The target is RNA 2',3'-cyclic phosphodiesterase from Pseudonocardiaceae.

Target sequence: MRLFTAAIPPREVREHLAEALATTSGADWVPQESWHITIGYYGEDDPAARAPWVRERTQGLAAPRVSLTGAGNFGHTLWMGVSRVDPAFDALGRALRWNDRHEWHPHLTIGHGDPLALPYESPEWTINEIVLIGAAQRYEYTVLDRFEFAAKATSPVPDAP

Starting minibinder sequence: MSPRLKKINIILDYIKDVVKERLMDDDDLIEFLSKGPEAIAAVVDKNAGKLSSDLKKLFGNIDSMSEKDAESKVSSMTNQQLIDIALELKKLA

A model of the two together, with the target as the first chain:
């Protein structure tokens, strides 16, 4: 079973993206229920070993704040980028990527088709949890475990204004 | 494995890492890249007159490279360049 860790956009973000895509034609869209942002890809792997590894590596991490921003493509695979302004998101990537031999480009695959220019930015959200997913085949995903970030301090009001 | 095939394998391992992380659901591309350096060499040799500039830079001088040179060249390329190379190799196959 192929294993990967992912963030799932909340319903409000998925609906916002779905409305933007609905006004666009010419692509074979990924089903909304399959939308995810891959953090780490492990290939064929043992979930009984991988899940404790993920839990250990996410301990003490802050919940990142992100948005979907910009469209891109690799060949006929179309994707939305993910904002990297919050250093907590890069810390999550460093913790969970299998290796760092190449540059990290976090993204959400939206469909397959001819490249298109789609200016888009989603609402921001906080990634409060990540999931370990097993894939039996394309778009046949099973959530195998969940990992909540520690309760983050709300952005503290400064002690002195 | 020949010195040529060792260098091709260094390049191929790098490309496979990028494709698996960025295009993990492209089963056909991953299967093609998993055929090994002999299959890649055959594609390059059969299509020498049709290679893009990036493919020529990477494979056109492979015999004159050391293994260190091959690793340096592939590691200096962007993920987009490496994915485009993978897609072109599969298309030419």
């Amino acid at each position: 079973m192929r294993l990967f860790t992912a963030a799932i956009p909340p319903r409000e973000v998925r609906e916002h993206l779905a409305e933007a895509l609905a006004t666009t034609s010419g692509a074979d869209w990924v089903p909304q229920e399959s939308w995810h942002i891959t953090i780490g890809y492990y290939g064929e792997d043992d979930p009984a070993a991988r899940a404790p590894w993920v839990r250990e590596r996410t301990q003490g991490l802050a919940a990142p704040r992100v948005s979907l921003t910009g469209a891109g493509n690799f060949g006929h695979t179309l994707w939305m980028g993910v904002s990297r302004v919050d250093p907590a998101f890069d810390a999550l990537g460093r913790a969970l990527r299998w290796n760092d031999r190449h540059e990290w480009h976090p993204h959400l695959t939206i469909g397959h088709g001819d490249p298109l220019a789609l200016p888009y930015e989603s609402p921001e959200w906080t990634i409060n949890e990540i999931v370990l997913i097993g894939a039996a085949q394309r778009y046949e995903y099973t959530v195998l475990d969940r990992f909540e970030f520690a309760a983050k301090a709300t952005s503290p009001v400064p002690d002195a204004p | 494995m020949s010195p040529r095939l060792k260098k091709i394998n260094i390049i191929l391992d790098y490309i496979k890492d990028v494709v698996k992380e960025r295009l993990m659901d492209d089963d056909d591309l991953i299967e093609f890249l998993s055929k090994g350096p002999e299959a890649i060499a055959a594609v390059v040799d059969k299509n020498a007159g049709k290679l893009s500039s990036d493919l020529k830079k990477l494979f056109g001088n492979i015999d004159s490279m050391s293994e260190k040179d091959a690793e340096s060249k592939v590691s200096s390329m962007t993920n987009q360049q490496l994915i485009d190379i993978a897609l072109e190799l599969k298309k030419l196959a």

Every structure and binding outcome here is a computed prediction, not a measurement.

## Trial 1: E21N and M24Y

Do E21N and M24Y together reduce predicted binding to the target?

Result: Yes, they reduce it sharply, and the starting design remains the incumbent. E21, on the binder's first helix, forms a salt bridge with target R97 and a hydrogen bond with H102. Binder loop residue M24 lies against target F4, T38 and Y41. The variant cannot be placed reliably, so lost charge at 21 and excess bulk at 24 are only possible causes.

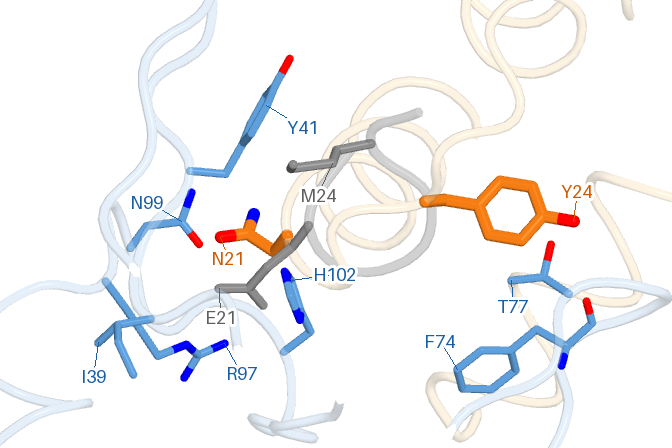
E21N and M24Y overlaid on the earlier pose, with old side chains gray, new ones orange and target residues, including Y41, R97 and H102, blue. Throughout, dashed lines are the polar contacts of just the one model drawn; a bond that most other predictions lack is treated as absent in the text.

## Trial 2: D13W and Y14W

What is the verdict on D13W with Y14W: tighter, looser or the same predicted binding?

Result: Much looser, so both edits are dropped. In the incumbent's first helix, D13 only grazes target R101, while Y14 rests on that arginine and hydrogen bonds to its backbone. Adjacent tryptophans may be hard to accommodate, but the variant has no dependable binding geometry to confirm this.

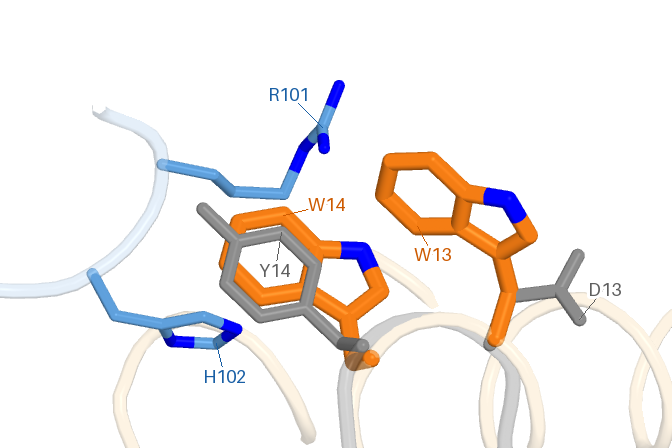
D13W and Y14W beside target R101 and H102.

## Trial 3: N79T

If N79T is made, does predicted binding suffer?

Result: No, it improves, and N79T is carried forward. N79, on the binder's sixth helix, touches target H105 and hydrogen bonds to the backbone of E103. T79 both hydrogen bonds to E103 and packs against it. Threonine's compact, branched side chain may fit this target loop more snugly.

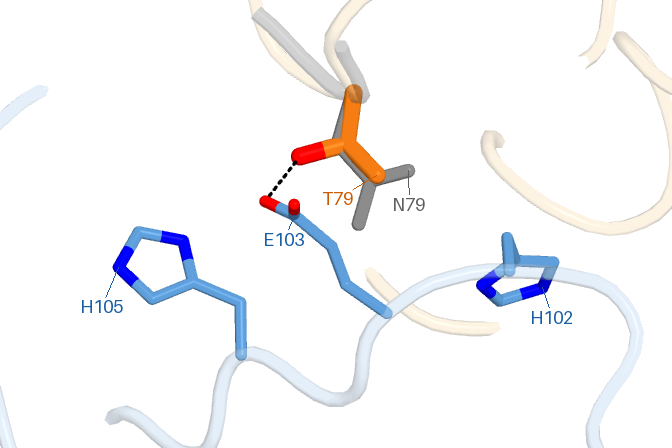
N79T with target H102, E103 and H105.

## Trial 4: R22N and L55A

Is the variant with R22N and L55A predicted to bind more strongly or more weakly than the incumbent?

Result: Far more strongly, and both edits are kept. R22, ending the binder's first helix, touches target F74 and hydrogen bonds to H102 and the E103 backbone. N22 sits against target F74 and H107, and its own backbone hydrogen bonds to H107. Binder T79 gains backbone hydrogen bonding with target E103, though some contacts go, including the salt bridge from binder D27 to target R2.

Binder position 55 has no lasting target contact either way. The shorter residue at 22 may let the binder settle better, but the two edits cannot be credited separately.

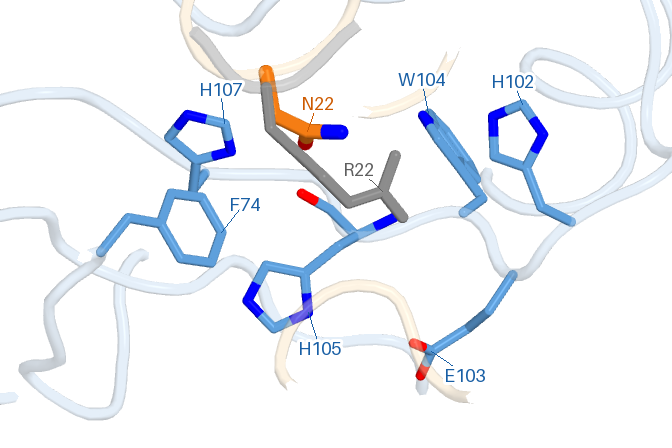
R22N among target F74, H102, E103 and H107.

## Trial 5: N22Y and L51S

Does N22Y with L51S reduce modelled binding?

Result: Yes, it does, and the incumbent stays. Binder Y22 still touches target F74 and H107 and also reaches H102, E103 and H105, but loses the backbone hydrogen bond to H107. That bond may matter more than a wider footprint. Alternatively, L51S, in a loop off the interface, may unsettle the binder's fold.

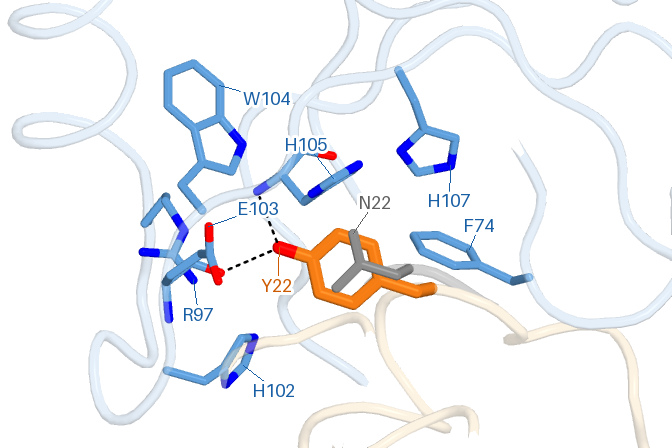
N22Y with target F74, H102, E103, H105 and H107.

## Trial 6: K20E and T79V

With K20E and T79V, is predicted binding tighter, looser or the same?

Result: About the same, and neither edit is kept. Binder position 20, on the first helix, leans on target Y41 with either charge. Binder V79 retains contact with target F74 and H105, and its backbone still hydrogen bonds to E103. Valine resembles threonine but lacks the hydroxyl, suggesting that shape counts for more here than side-chain hydrogen bonding.

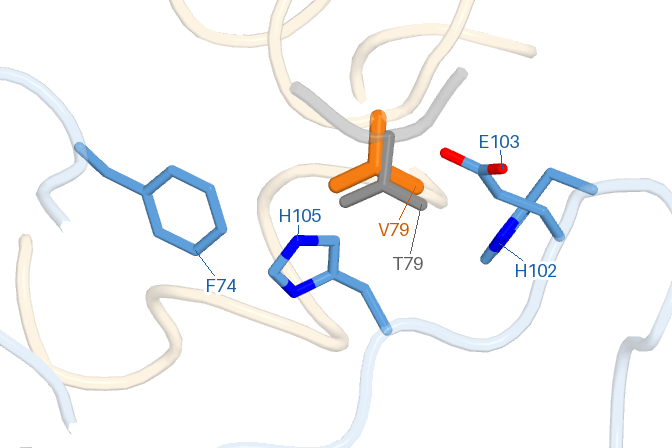
T79V beside target F74, E103 and H105.

## Trial 7: D17Q

If the binder takes D17Q, is binding expected to suffer?

Result: No, it holds steady, and the incumbent is unchanged. On the first helix, D17 only brushes target N99, R101 and H102. The longer, neutral Q17 reaches target W98, as do binder Y14 and V18. These gains may be offset as Y14 stops packing against target R101 and binder E21 loses its hydrogen bond to target H102.

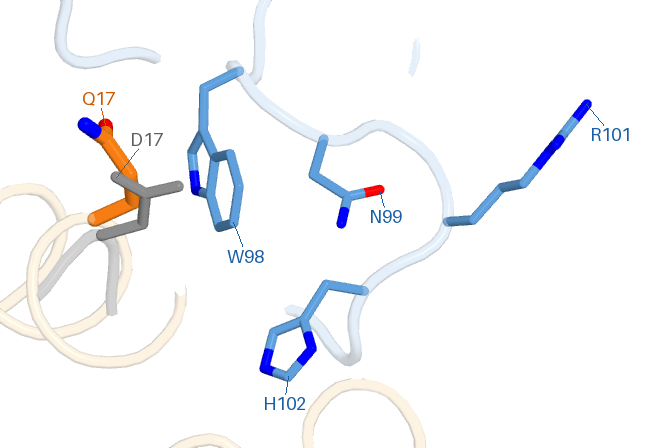
D17Q near target W98, N99, R101 and H102.

## Trial 8: V18H and T79L

Do V18H and T79L give a stronger or weaker predicted binder than the incumbent?

Result: Weaker, so both are dropped. Binder H18 meets target H102, as valine does. Binder L79 stays against target F74 and H105 but cannot make threonine's side-chain hydrogen bonds to E103. Hydrogen bonds from binder E21 to target H102 and binder Q80 to target N73 also disappear. Since valine is tolerated at 79, added bulk at either edited site seems a likelier cause than the missing hydroxyl.

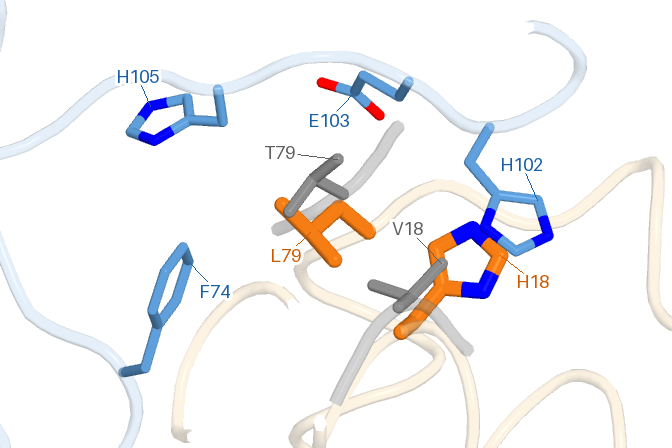
V18H and T79L with target F74, H102, E103 and H105.

## Trial 9: K20E

Does K20E alone reduce predicted binding?

Result: No, it holds, and the incumbent keeps K20. Lysine and glutamate both rest against target Y41. The contact probably relies on their hydrocarbon stems meeting the ring, with little role for the charged tip.

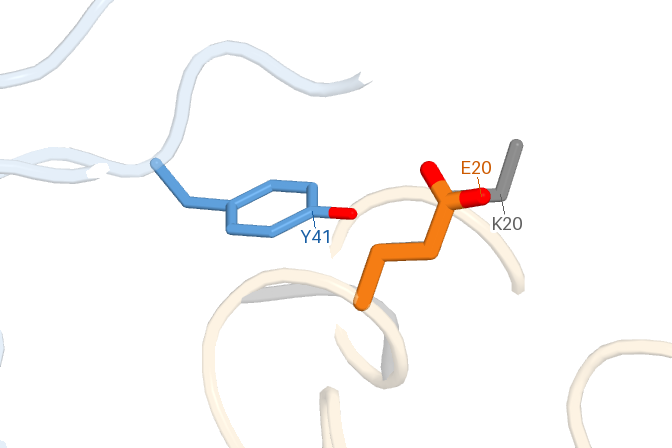
K20E beside target Y41.

## Trial 10: D25E and E71D

What is the call on D25E with E71D: tighter, looser or the same computed binding?

Result: Much the same, so neither is adopted. In the binder loop, E25 keeps contact with target R138 and Y139 but loses aspartate's salt bridge to R2 and hydrogen bond to Y141. Binder D27 now pairs with target R2, and D71, on the binder's fifth helix, gains a salt bridge to target R101. The exchanges plausibly cancel out.

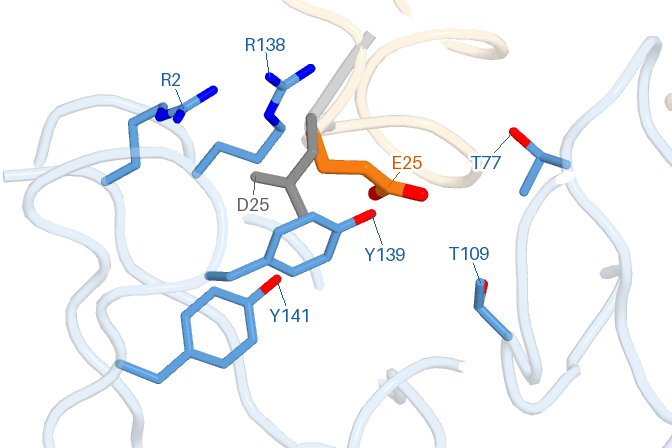
D25E among target R2, R138, Y139 and Y141.

## Trial 11: M24V

If M24V is made, does modelled binding suffer?

Result: Yes, it suffers, and M24 stays. Valine preserves the binder's backbone hydrogen bond to target R2 and the contact with Y41, but no longer reaches F4. Its shorter reach may be the cost, or its branching next to the backbone may suit this loop poorly.

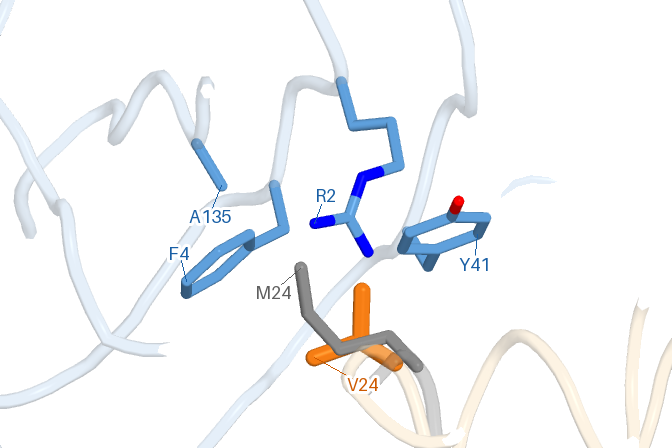
M24V with target R2, F4, Y41 and A135.

## Trial 12: M24P and T79V

Is the variant with M24P and T79V a stronger or weaker predicted binder than the incumbent?

Result: Neither, it is about on par and is not carried forward. Binder V79 sits against target F74, E103 and H105. Binder P24, like V24, keeps target R2 and Y41 and misses F4, so losing F4 need not be costly. Proline may compensate by stiffening the loop, but the contacts do not explain the difference.

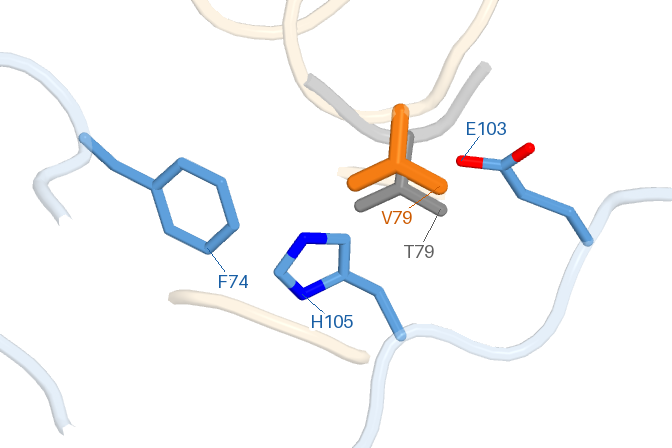
T79V against target F74, E103 and H105.

## Trial 13: Y14W

Is Y14W expected to reduce binding to the target?

Result: No, predicted binding holds, and the incumbent stands. Binder W14 gives up tyrosine's hydrogen bond to target R101 but spreads its larger ring across R101 and H102. This tolerance points toward D13W, or the pairing, as the trouble in trial 2, although that trial uses a different parent design.

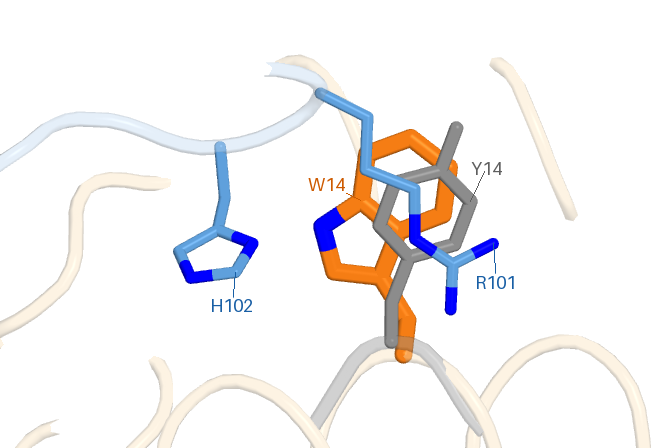
Y14W next to target R101 and H102.

## Trial 14: A48G and S72A

Do A48G and S72A leave predicted binding tighter, looser or the same?

Result: About the same, and neither is kept. These positions, on the binder's third and fifth helices, make no persistent target contact before or after, which fits the lack of effect.

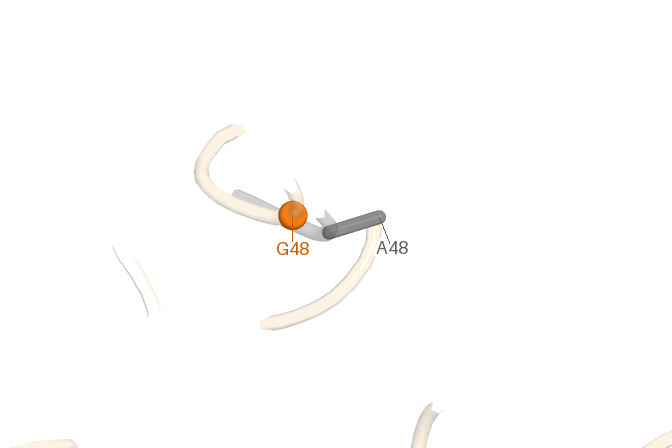
A48G, with no target residue near enough to show.

## Trial 15: K20M and Q80N

If K20M and Q80N are made together, does computed binding suffer?

Result: Yes, it does, so both are dropped. Binder M20 still meets target Y41, and binder N80, like glutamine, touches target F74 and hydrogen bonds to the N73 backbone. Nearby, binder E21 shifts its packing from target Y41 to H102, and binder T79 loses a hydrogen bond to the target's E103 backbone. A shorter residue at 80 may pull the sixth helix out of position, but neither edit is isolated.

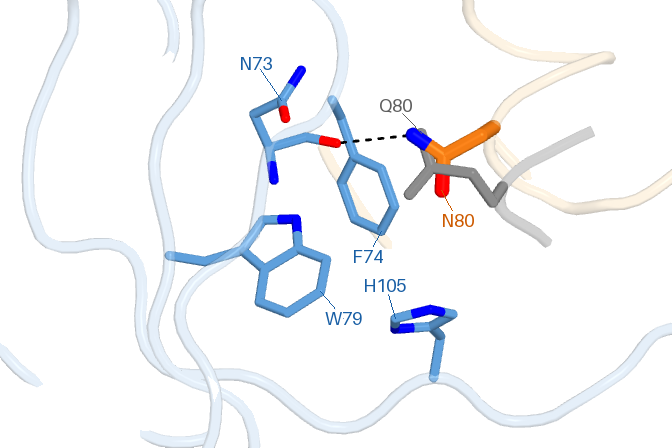
Q80N with target N73, F74, W79 and H105.

## Trial 16: S75W and Q80I

Do S75W and Q80I make a stronger or weaker predicted binder than the incumbent?

Result: Weaker, and the incumbent stays. On the binder's fifth helix, S75 scarcely reaches target R101, whereas W75 lies against it and hydrogen bonds to its backbone. Binder I80 touches target F74, W79 and H105 but cannot make glutamine's hydrogen bond to N73. Binder E21 also loses its hydrogen bond to target H102. The polar losses may outweigh the added packing, though either edit could be responsible.

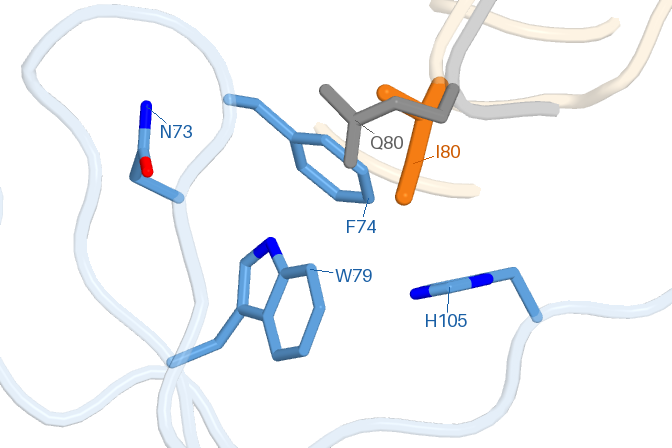
Q80I among target N73, F74, W79 and H105.

## Which design ranks highest?

The best design carries R22N, L55A and N79T. It is predicted to bind far better than the start, and its interface is modelled with confidence.

Final sequence: MSPRLKKINIILDYIKDVVKENLMDDDDLIEFLSKGPEAIAAVVDKNAGKLSSDAKKLFGNIDSMSEKDAESKVSSMTTQQLIDIALELKKLA

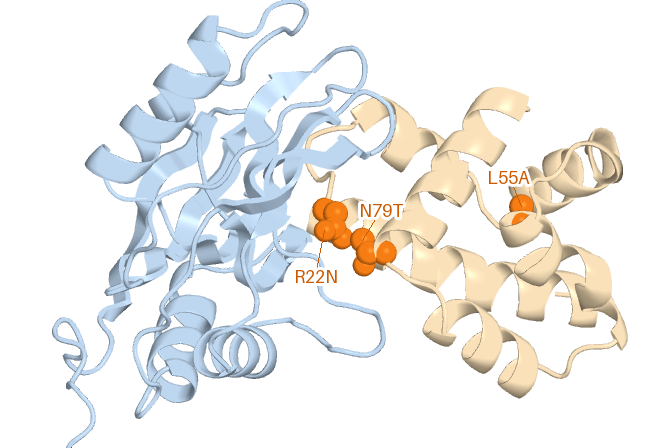
The final complex, with the target pale blue, the binder pale orange and the side chains from R22N, L55A and N79T as orange spheres.

## What does this target want from a binder?

The predictions favor an interface built from the binder's first helix, the following loop and the sixth helix. Binder N22, L23, T79, Q80 and I83 gather around target F74. Compact residues fare best at two of these sites: asparagine at 22, with its backbone bonded to target H107, and threonine or valine at 79, beside target E103. Glutamine is the best-supported choice at 80.

Elsewhere, the favored binder has an aromatic ring at 14 against target R101, valine at 18 against H102, and acidic residues at 21 and 25 facing R97 and R2. Methionine at 24 spans target F4 and Y41, with proline tolerated alongside T79V. Binder position 20 accepts either charge, and 17 accepts glutamine.

The predictions disfavor valine at 24. Paired edits give less certain warnings against bulky residues at 13, 18, 22 and 79, tyrosine at 24, and replacing E21 or Q80. Extra contacts alone do not ensure better predicted binding, particularly when existing hydrogen bonds are lost.